Client: My target is the exodeoxyribonuclease 7 small subunit from Cyanophyceae: MSLNKSKNKSESILKDPDWTYEDTVAKAEKIINSIESGKLSLSEVFEQFQLASSYLRECERFLEQKRQEMNLSIEYLEPQLEE

My starting nanobody is: EVQLVESGGGQVETGGSLRLSCQASGSISSLDFVAWFRQRPGKEREFVATIFTPGGIKTYGSSVKGRFTISRDNAKSTVYLQMNSLKPEDTAVYYCYAWREDTDSWGQGTQVTVSS

Folding the sequences together gives this model.
């Protein structure tokens, strides 16, 4: 059976003004724990893997954005310190 | 569609170790996750281990956690399954599975036989 495609992954979550990194990590952790429990059917395992990967990608994008913001702040400070 | 080729299967004594390899035809860093599944004689295919590309997060089925380790080498486009402390119950065909957005791929499988 073909798994449902990722057409609906994370789209609504990215538009949530209350989105937080911590909540999203917790959601991914819950999915991973349920998969590891062995109680899911094979088709559910695939769907949950896809959902977990979507949450983890959101977290990765957030961290990448914060890393880029930090690098920009460092570049700004470096010119001021030299003067 | 990515192509997957498993290798490293074979026969080993109880308590032994094997390392399975799953080589992908393209970059594995573009995949959402790569997983190992297995099918034991007379059983349904079951989850063994997964590595997610975001964060490198690893998951394991309860029957293998602590004994198996999944890892990846992006330069070689390869995902590994290190299997330690093997038991006769680990005898199965092991399949590599990869997912990227709307596309999945299965390898052809590699046989692992653990003798008493």
């Amino acid at each position: 059976m073909s798994l449902n495609k990722s057409k609906n992954k994370s789209e609504s979550i990215l538009k949530d003004p209350d989105w937080t990194y911590e909540d999203t990590v917790a959601k991914a952790e819950k999915i991973i724990n349920s998969i590891e429990s062995g109680k899911l059917s094979l088709s559910e395992v695939f769907e949950q893997f896809q959902l977990a990967s979507s949450y983890l990608r959101e977290c990765e994008r957030f961290l990448e954005q914060k890393r880029q913001e930090m690098n920009l702040s460092i570049e700004y400070l470096e010119p001021q310190l030299e003067e | 569609e990515v192509q997957l080729v498993e290798s490293g299967g074979g026969q080993v004594e109880t308590g032994g170790s094997l390392r399975l390899s799953c080589q992908a035809s393209g970059s594995i860093s573009s995949l959402d996750f790569v997983a190992w599944f297995r099918q034991r004689p007379g059983k349904e295919r079951e989850f063994v281990a997964t590595i997610f590309t975001p964060g490198g997060i690893k998951t394991y089925g309860s029957s293998v956690k602590g004994r198996f380790t999944i890892s990846r080498d992006n330069a070689k486009s390869t995902v590994y399954l290190q299997m330690n402390s093997l038991k006769p119950e680990d005898t199965a065909v092991y399949y590599c599975y990869a997912w990227r957005e709307d596309t999945d791929s299965w390898g052809q499988g590699t046989q692992v036989t653990v003798s008493s």

How does it sit?

Consultant: The complexes here are computer models, so every binding outcome is predicted rather than measured. Numbering is sequential along each chain.

The nanobody lies against target helices. Its framework residues Phe37, Phe47 and Trp106, with Phe33 of CDR1, Thr50 of CDR2 and Tyr97 of CDR3, cover a hydrophobic patch around target Phe46 and Phe49. CDR2 extends over target Leu56. Binder Asp32 and Lys65 form salt bridges with target Arg57 and Glu36, respectively.

Client: What does Glu101Gly do to the binder?

Consultant: Glu101, in CDR3, has no steady target contact. Predicted affinity is essentially unchanged, so the starting sequence remains the working design. Glycine makes no lasting contact either.

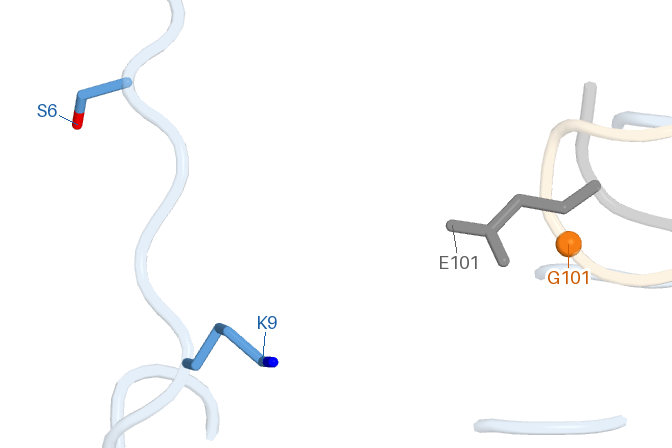
Glu101Gly near target Ser6 and Lys9, with the old side chain gray, the new residue orange and target residues blue. Dashes in these pictures mark polar contacts in a single prediction; the description keeps to bonds found in a majority of the models.

Client: And Thr50Val?

Consultant: Thr50 rests against target Phe49. This design is predicted to bind better and becomes the working design. Valine keeps that contact, and a methyl probably suits the aromatic ring better than a hydroxyl. The hydrogen bond to target Glu36 also shifts from binder Tyr60's backbone to Thr59.

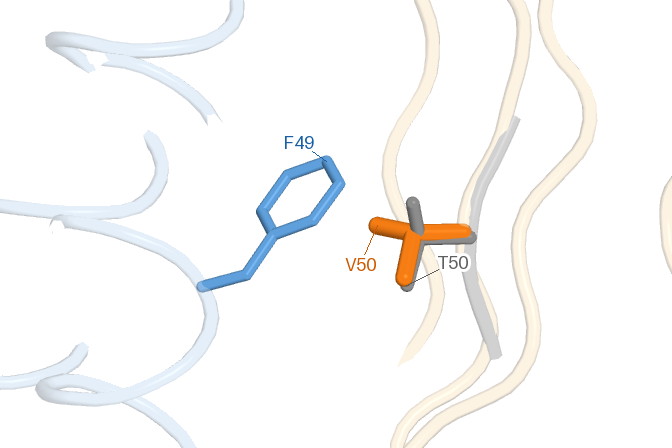
Thr50Val beside target Phe49.

Client: What about Phe52Arg?

Consultant: Phe52, in CDR2, touches target Phe49, Ala52, Ser53 and Leu56. The predicted loss is large. No reliable binding arrangement emerges, plausibly because this mostly nonpolar site cannot accommodate a charge.

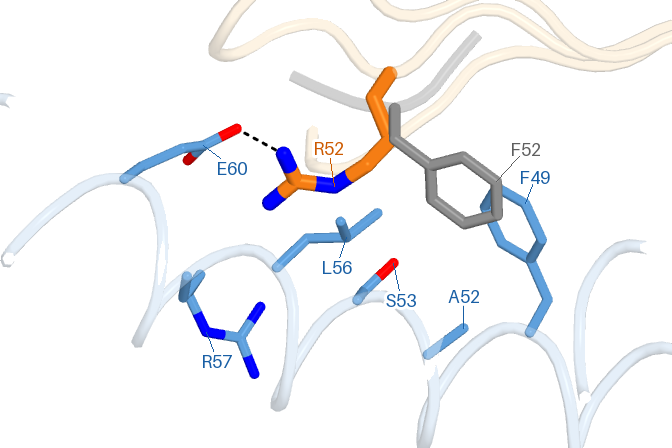
Phe52Arg with target Phe49, Ala52, Ser53 and Leu56.

Client: Suppose Val50Thr, Thr53Ser, Lys58Thr and Trp99Leu come together?

Consultant: Val50 meets target Phe49, and CDR3's Trp99 meets target Gln50; the other two, in CDR2, lack steady contacts. Predicted affinity is lower. Thr50 and Leu99 keep those partners, but binder Phe33 loses target Gln50. Restoring threonine at 50 probably contributes, given the earlier comparison.

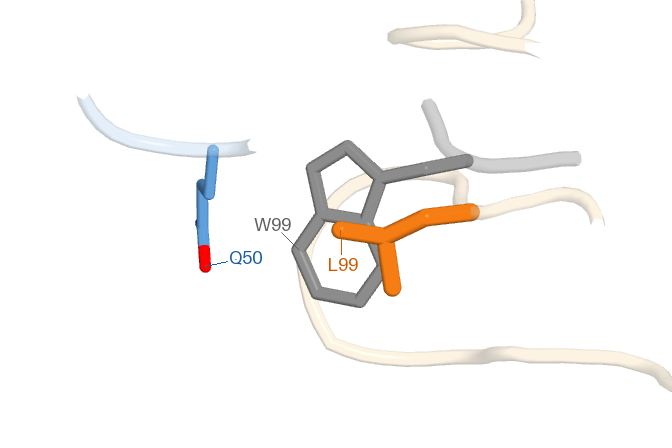
Trp99Leu beside target Gln50.

Client: How about Leu31Asp, Val50Trp, Thr53Leu and Pro54Trp?

Consultant: CDR1's Leu31, like Thr53, has no regular partner. Val50 touches target Phe49, and CDR2's Pro54 touches target Leu56 and Arg57. The combination is computed to be unfavorable. Trp50 reaches target Ile32 and Phe49, Trp54 meets target Glu60, and Asp31 grazes target Arg57. Binder Phe37 and Phe52 both lose target Phe49, suggesting crowding, though no single substitution can be blamed.

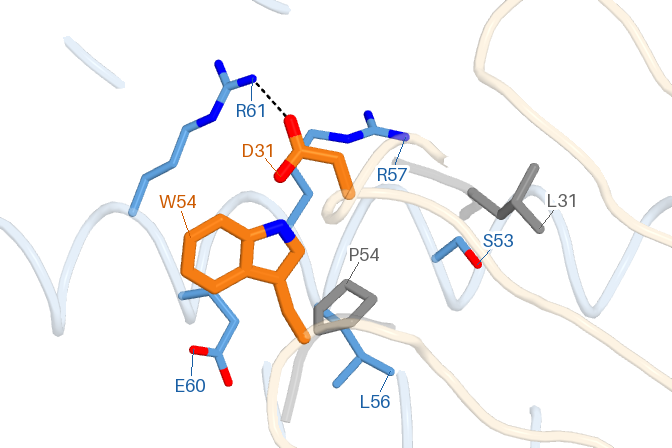
Pro54Trp and Leu31Asp with target Leu56, Arg57 and Glu60.

Client: What happens with Phe52Leu?

Consultant: The original ring spans target Phe49, Ala52, Ser53 and Leu56. Leucine is predicted to destabilize the complex. It retains only Leu56, so being hydrophobic seems insufficient without the ring's breadth.

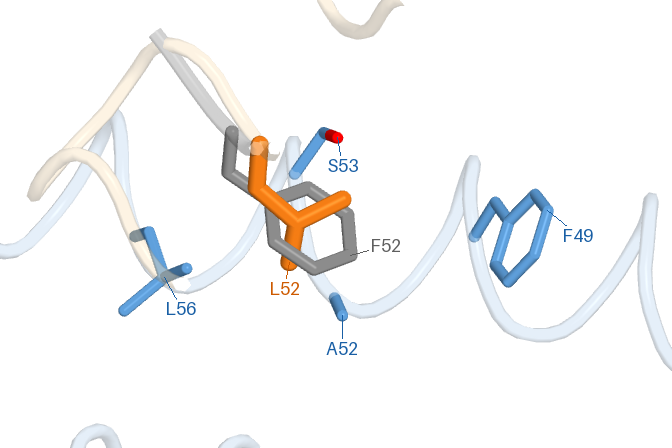
Phe52Leu among target Phe49, Ala52, Ser53 and Leu56.

Client: And Val50Ala?

Consultant: Valine sits against target Phe49. Alanine gives a predicted loss. It still touches that ring but probably fills the space less well, and among several nearby shifts, binder Phe37 loses contact with the same ring.

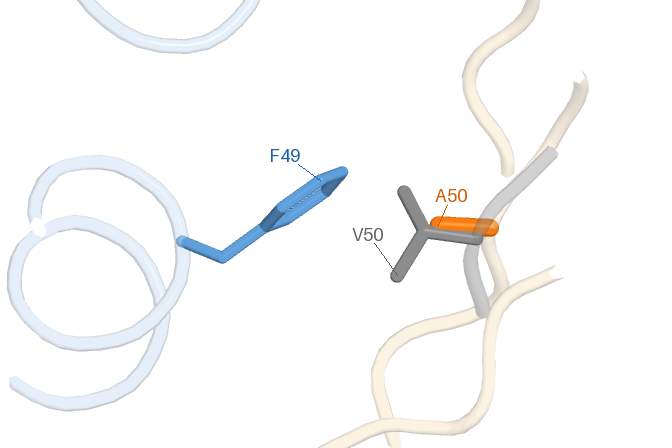
Val50Ala beside target Phe49.

Client: What does Trp99Ser do?

Consultant: Trp99 lies against target Gln50. The substitution is computed to be neutral and is not kept. Serine only brushes that residue, while binder Asp32 gains a backbone hydrogen bond with target Ser53 and binder Ala35 meets target Phe49. The large ring appears dispensable.

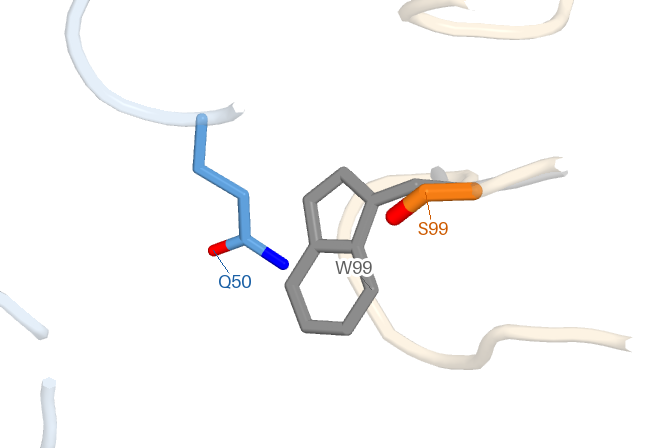
Trp99Ser beside target Gln50.

Client: And Val50Gln?

Consultant: Valine's partner is again target Phe49. This design is predicted to bind worse. Glutamine holds the contact, but binder Phe37 loses it. A longer, polar side chain probably fits this hydrophobic spot poorly.

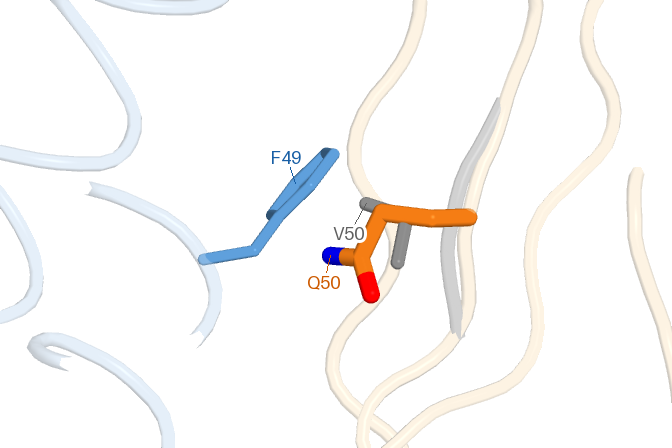
Val50Gln beside target Phe49.

Client: What about Tyr97Trp?

Consultant: Tyr97 leans on target Phe46. Predicted affinity is lower with tryptophan. It touches both target Phe46 and Phe49, so the contacts alone don't explain the result.

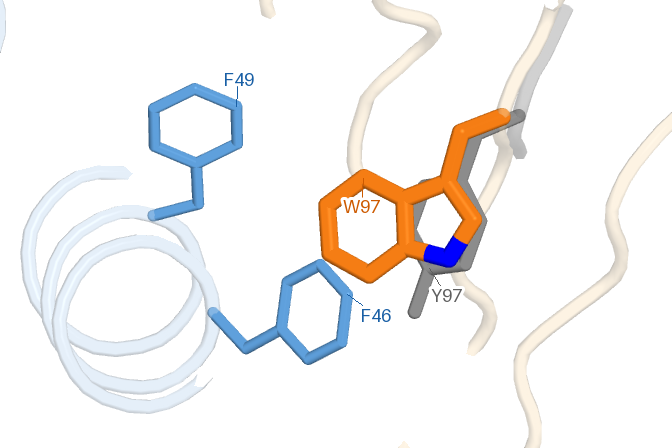
Tyr97Trp with target Phe46 and Phe49.

Client: And Gly55Leu?

Consultant: Gly55, in CDR2, just grazes target Glu60. The predicted gain is large, and Leu55 joins Val50 in the working design. Leucine lies against Glu60 and forms a backbone hydrogen bond with it, probably anchoring the loop to the helix.

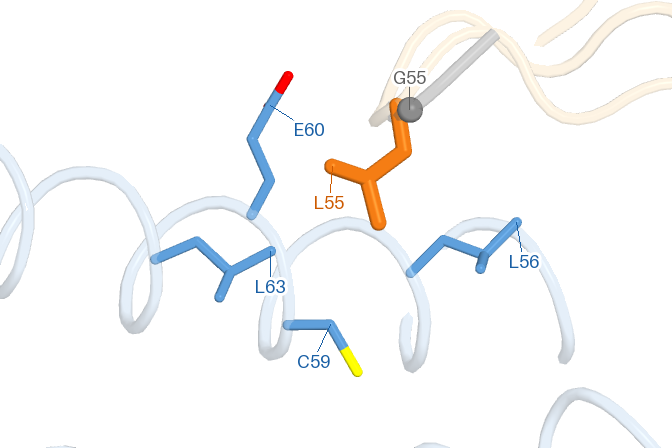
Gly55Leu with target Leu56, Cys59, Glu60 and Leu63.

Client: What happens with Leu55Lys?

Consultant: Leu55 has those two interactions with target Glu60. Predicted affinity is far lower. Although opposite charges might be expected to pair, lysine finds no steady partner, suggesting that fit matters more here than charge.

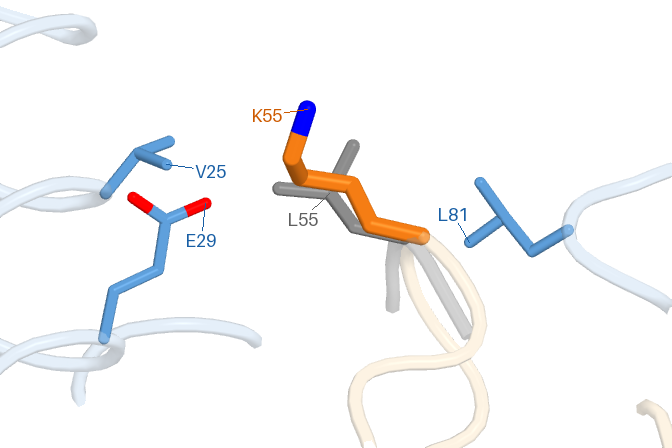
Leu55Lys with target Val25, Glu29 and Leu81, the old binder laid onto the new pose.

Client: How about Pro54Ala, Ile57Gln, Thr59Ile and Trp99His?

Consultant: In CDR2, Pro54 touches target Leu56, Arg57 and Glu60, Ile57 touches target Leu56, and Thr59 meets target Ile32 and hydrogen-bonds to Glu36. Trp99 contacts target Gln50. The set is predicted to stabilize the complex, and all four enter the working design.

Ala54 and His99 keep their predecessors' partners. Gln57 adds target Ile32, Ile59 gives up the hydrogen bond but adds target Ile35, and binder Leu31 gains a backbone hydrogen bond with target Arg57. Better coverage of the target's isoleucines may help, but the credit cannot be divided.

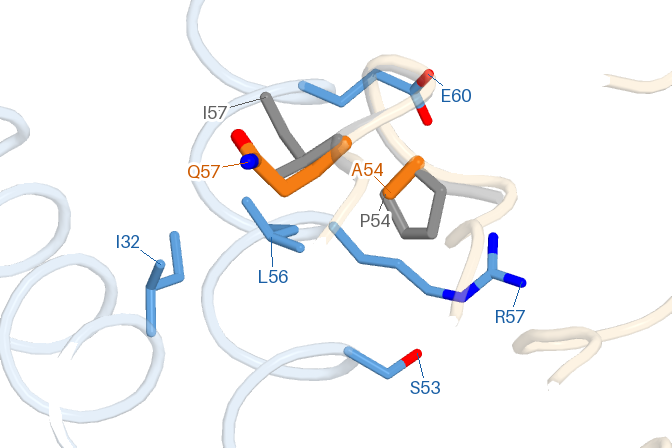
Pro54Ala and Ile57Gln with target Ile32, Leu56, Arg57 and Glu60.

Client: What does Phe52Leu do in this setting?

Consultant: Phe52 still spans target Phe49, Ala52, Ser53 and Leu56. Leucine is again computed to be unfavorable. It keeps only Ala52 and Leu56, and binder Leu31 loses its hydrogen bond. The ring's reach seems to matter in both settings.

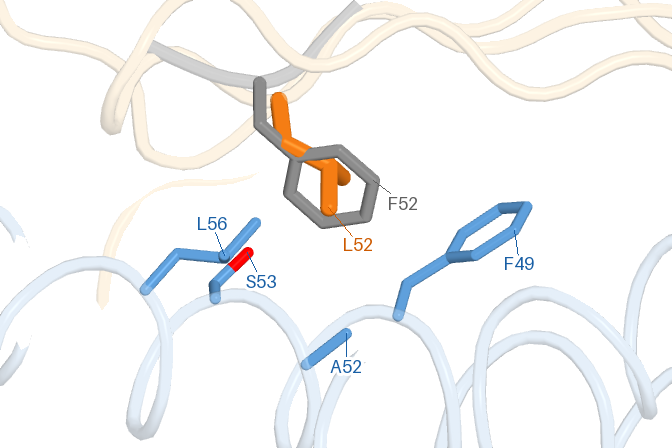
Phe52Leu with target Phe49, Ala52, Ser53 and Leu56.

Client: And Ala35Met?

Consultant: Ala35, in CDR1, lightly touches target Phe49. This design is predicted to bind far worse. Methionine reaches target Phe46 and Phe49, while binder Phe37 loses target Val45 and Phe49. The longer side chain probably intrudes on its neighbor's packing.

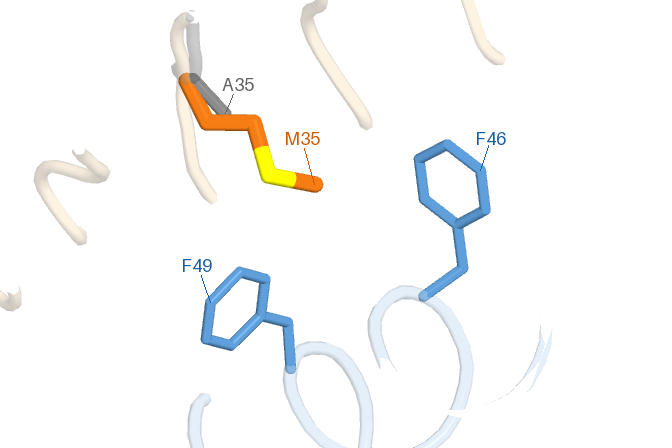
Ala35Met with target Phe46 and Phe49.

Client: What about Leu55Pro?

Consultant: Leu55 rests on target Glu60, with a backbone hydrogen bond. Proline brings a large predicted loss. It touches target Leu56 and Glu60, but the bond disappears, and binder Ala54 loses target Leu56. Proline's rigid ring and missing backbone NH are likely reasons.

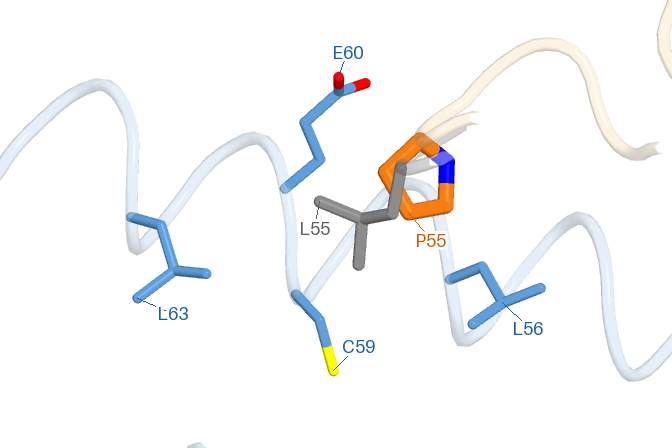
Leu55Pro with target Leu56, Cys59, Glu60 and Leu63.

Client: Suppose Ala54Val, Leu55Phe, Gln57Ile and His99Tyr come together?

Consultant: Ala54 touches target Leu56, Arg57 and Glu60; Leu55 holds target Glu60; Gln57 meets target Ile32 and Leu56; His99 meets target Gln50. Predicted affinity is lower. Val54 and Tyr99 keep those contacts. Phe55 spreads over target Leu56, Cys59, Glu60 and Leu63, but Ile57 loses target Ile32, and the backbone hydrogen bonds at binder positions 31 and 55 vanish. Those losses may outweigh the wider packing.

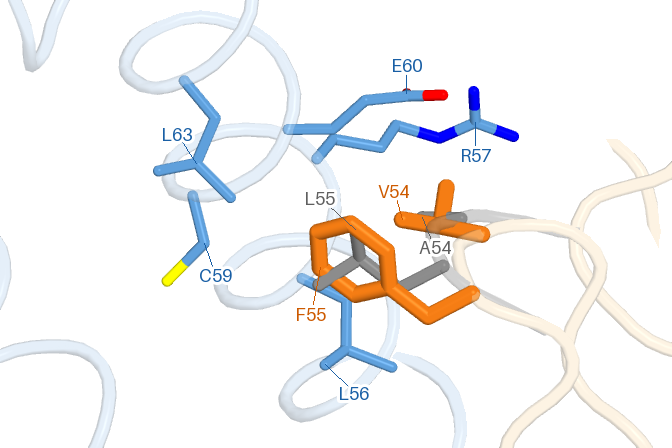
Leu55Phe and Ala54Val with target Leu56, Arg57, Cys59, Glu60 and Leu63.

Client: And Leu31Phe?

Consultant: Leu31 has a backbone hydrogen bond with target Arg57. Predicted binding is about the same, so leucine stays. Phenylalanine makes no steady contact, suggesting that this bond contributes little.

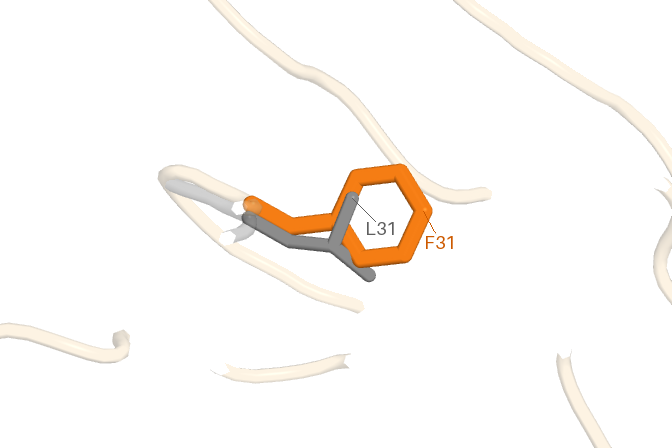
Leu31Phe, with no target residue close enough to draw.

Client: How about Val34Ile, Ala54Val, Ile59Thr and His99Phe?

Consultant: CDR1's Val34 has no regular partner. Ala54 touches target Leu56, Arg57 and Glu60, Ile59 covers target Ile32, Ile35 and Glu36, and His99 meets target Gln50. The set is predicted to destabilize the complex greatly. Ile34 remains uninvolved and Phe99 keeps its partner, but Val54 loses target Arg57, and Thr59 loses target Ile35 while hydrogen-bonding to Glu36. Binder Leu55 also loses its bond to target Glu60. CDR2 may be seated differently, though no one substitution is isolated.

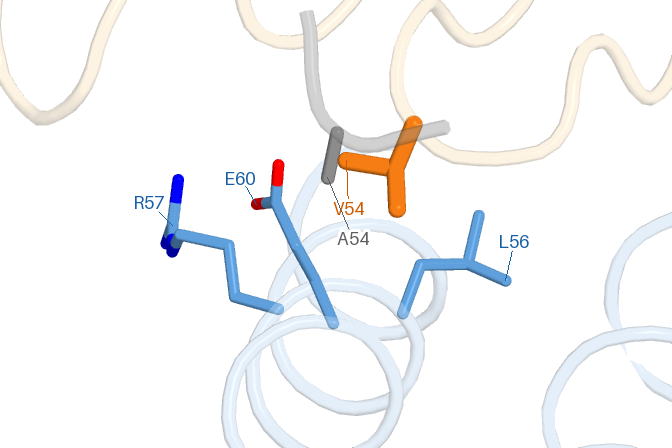
Ala54Val with target Leu56, Arg57 and Glu60.

Client: Which design comes out best overall?

Consultant: The one carrying Thr50Val, Pro54Ala, Gly55Leu, Ile57Gln, Thr59Ile and Trp99His. It is predicted to bind far better than the start, with a confidently modeled interface.

Its sequence is: EVQLVESGGGQVETGGSLRLSCQASGSISSLDFVAWFRQRPGKEREFVAVIFTALGQKIYGSSVKGRFTISRDNAKSTVYLQMNSLKPEDTAVYYCYAHREDTDSWGQGTQVTVSS

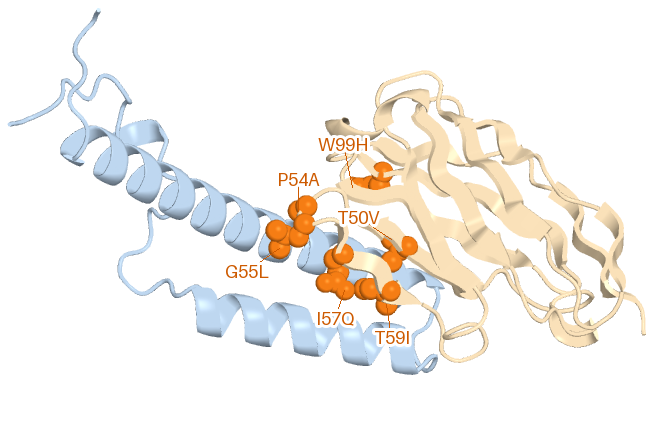
The final complex, with the target pale blue, the binder pale orange and side chains that differ from the start as orange spheres.

Client: So what does this target want from a binder?

Consultant: The predictions favor a closely fitted hydrophobic surface over target Phe46, Phe49 and Leu56. On the binder, that means aromatics at 33, 37, 47, 97 and 106, phenylalanine at 52, compact nonpolar valine at 50 and small alanine at 35. They also favor Leu55, with its backbone hydrogen bond to target Glu60, and, as a group, Ala54, Gln57, Ile59 and His99, although position 99 seems tolerant. The salt bridges from binder Asp32 and Lys65 persist, but no design tests them.

They argue against arginine or leucine at binder position 52, polar or undersized residues at 50, lysine or proline at 55, and extra bulk at 35 or 97, even when it reaches more of the target.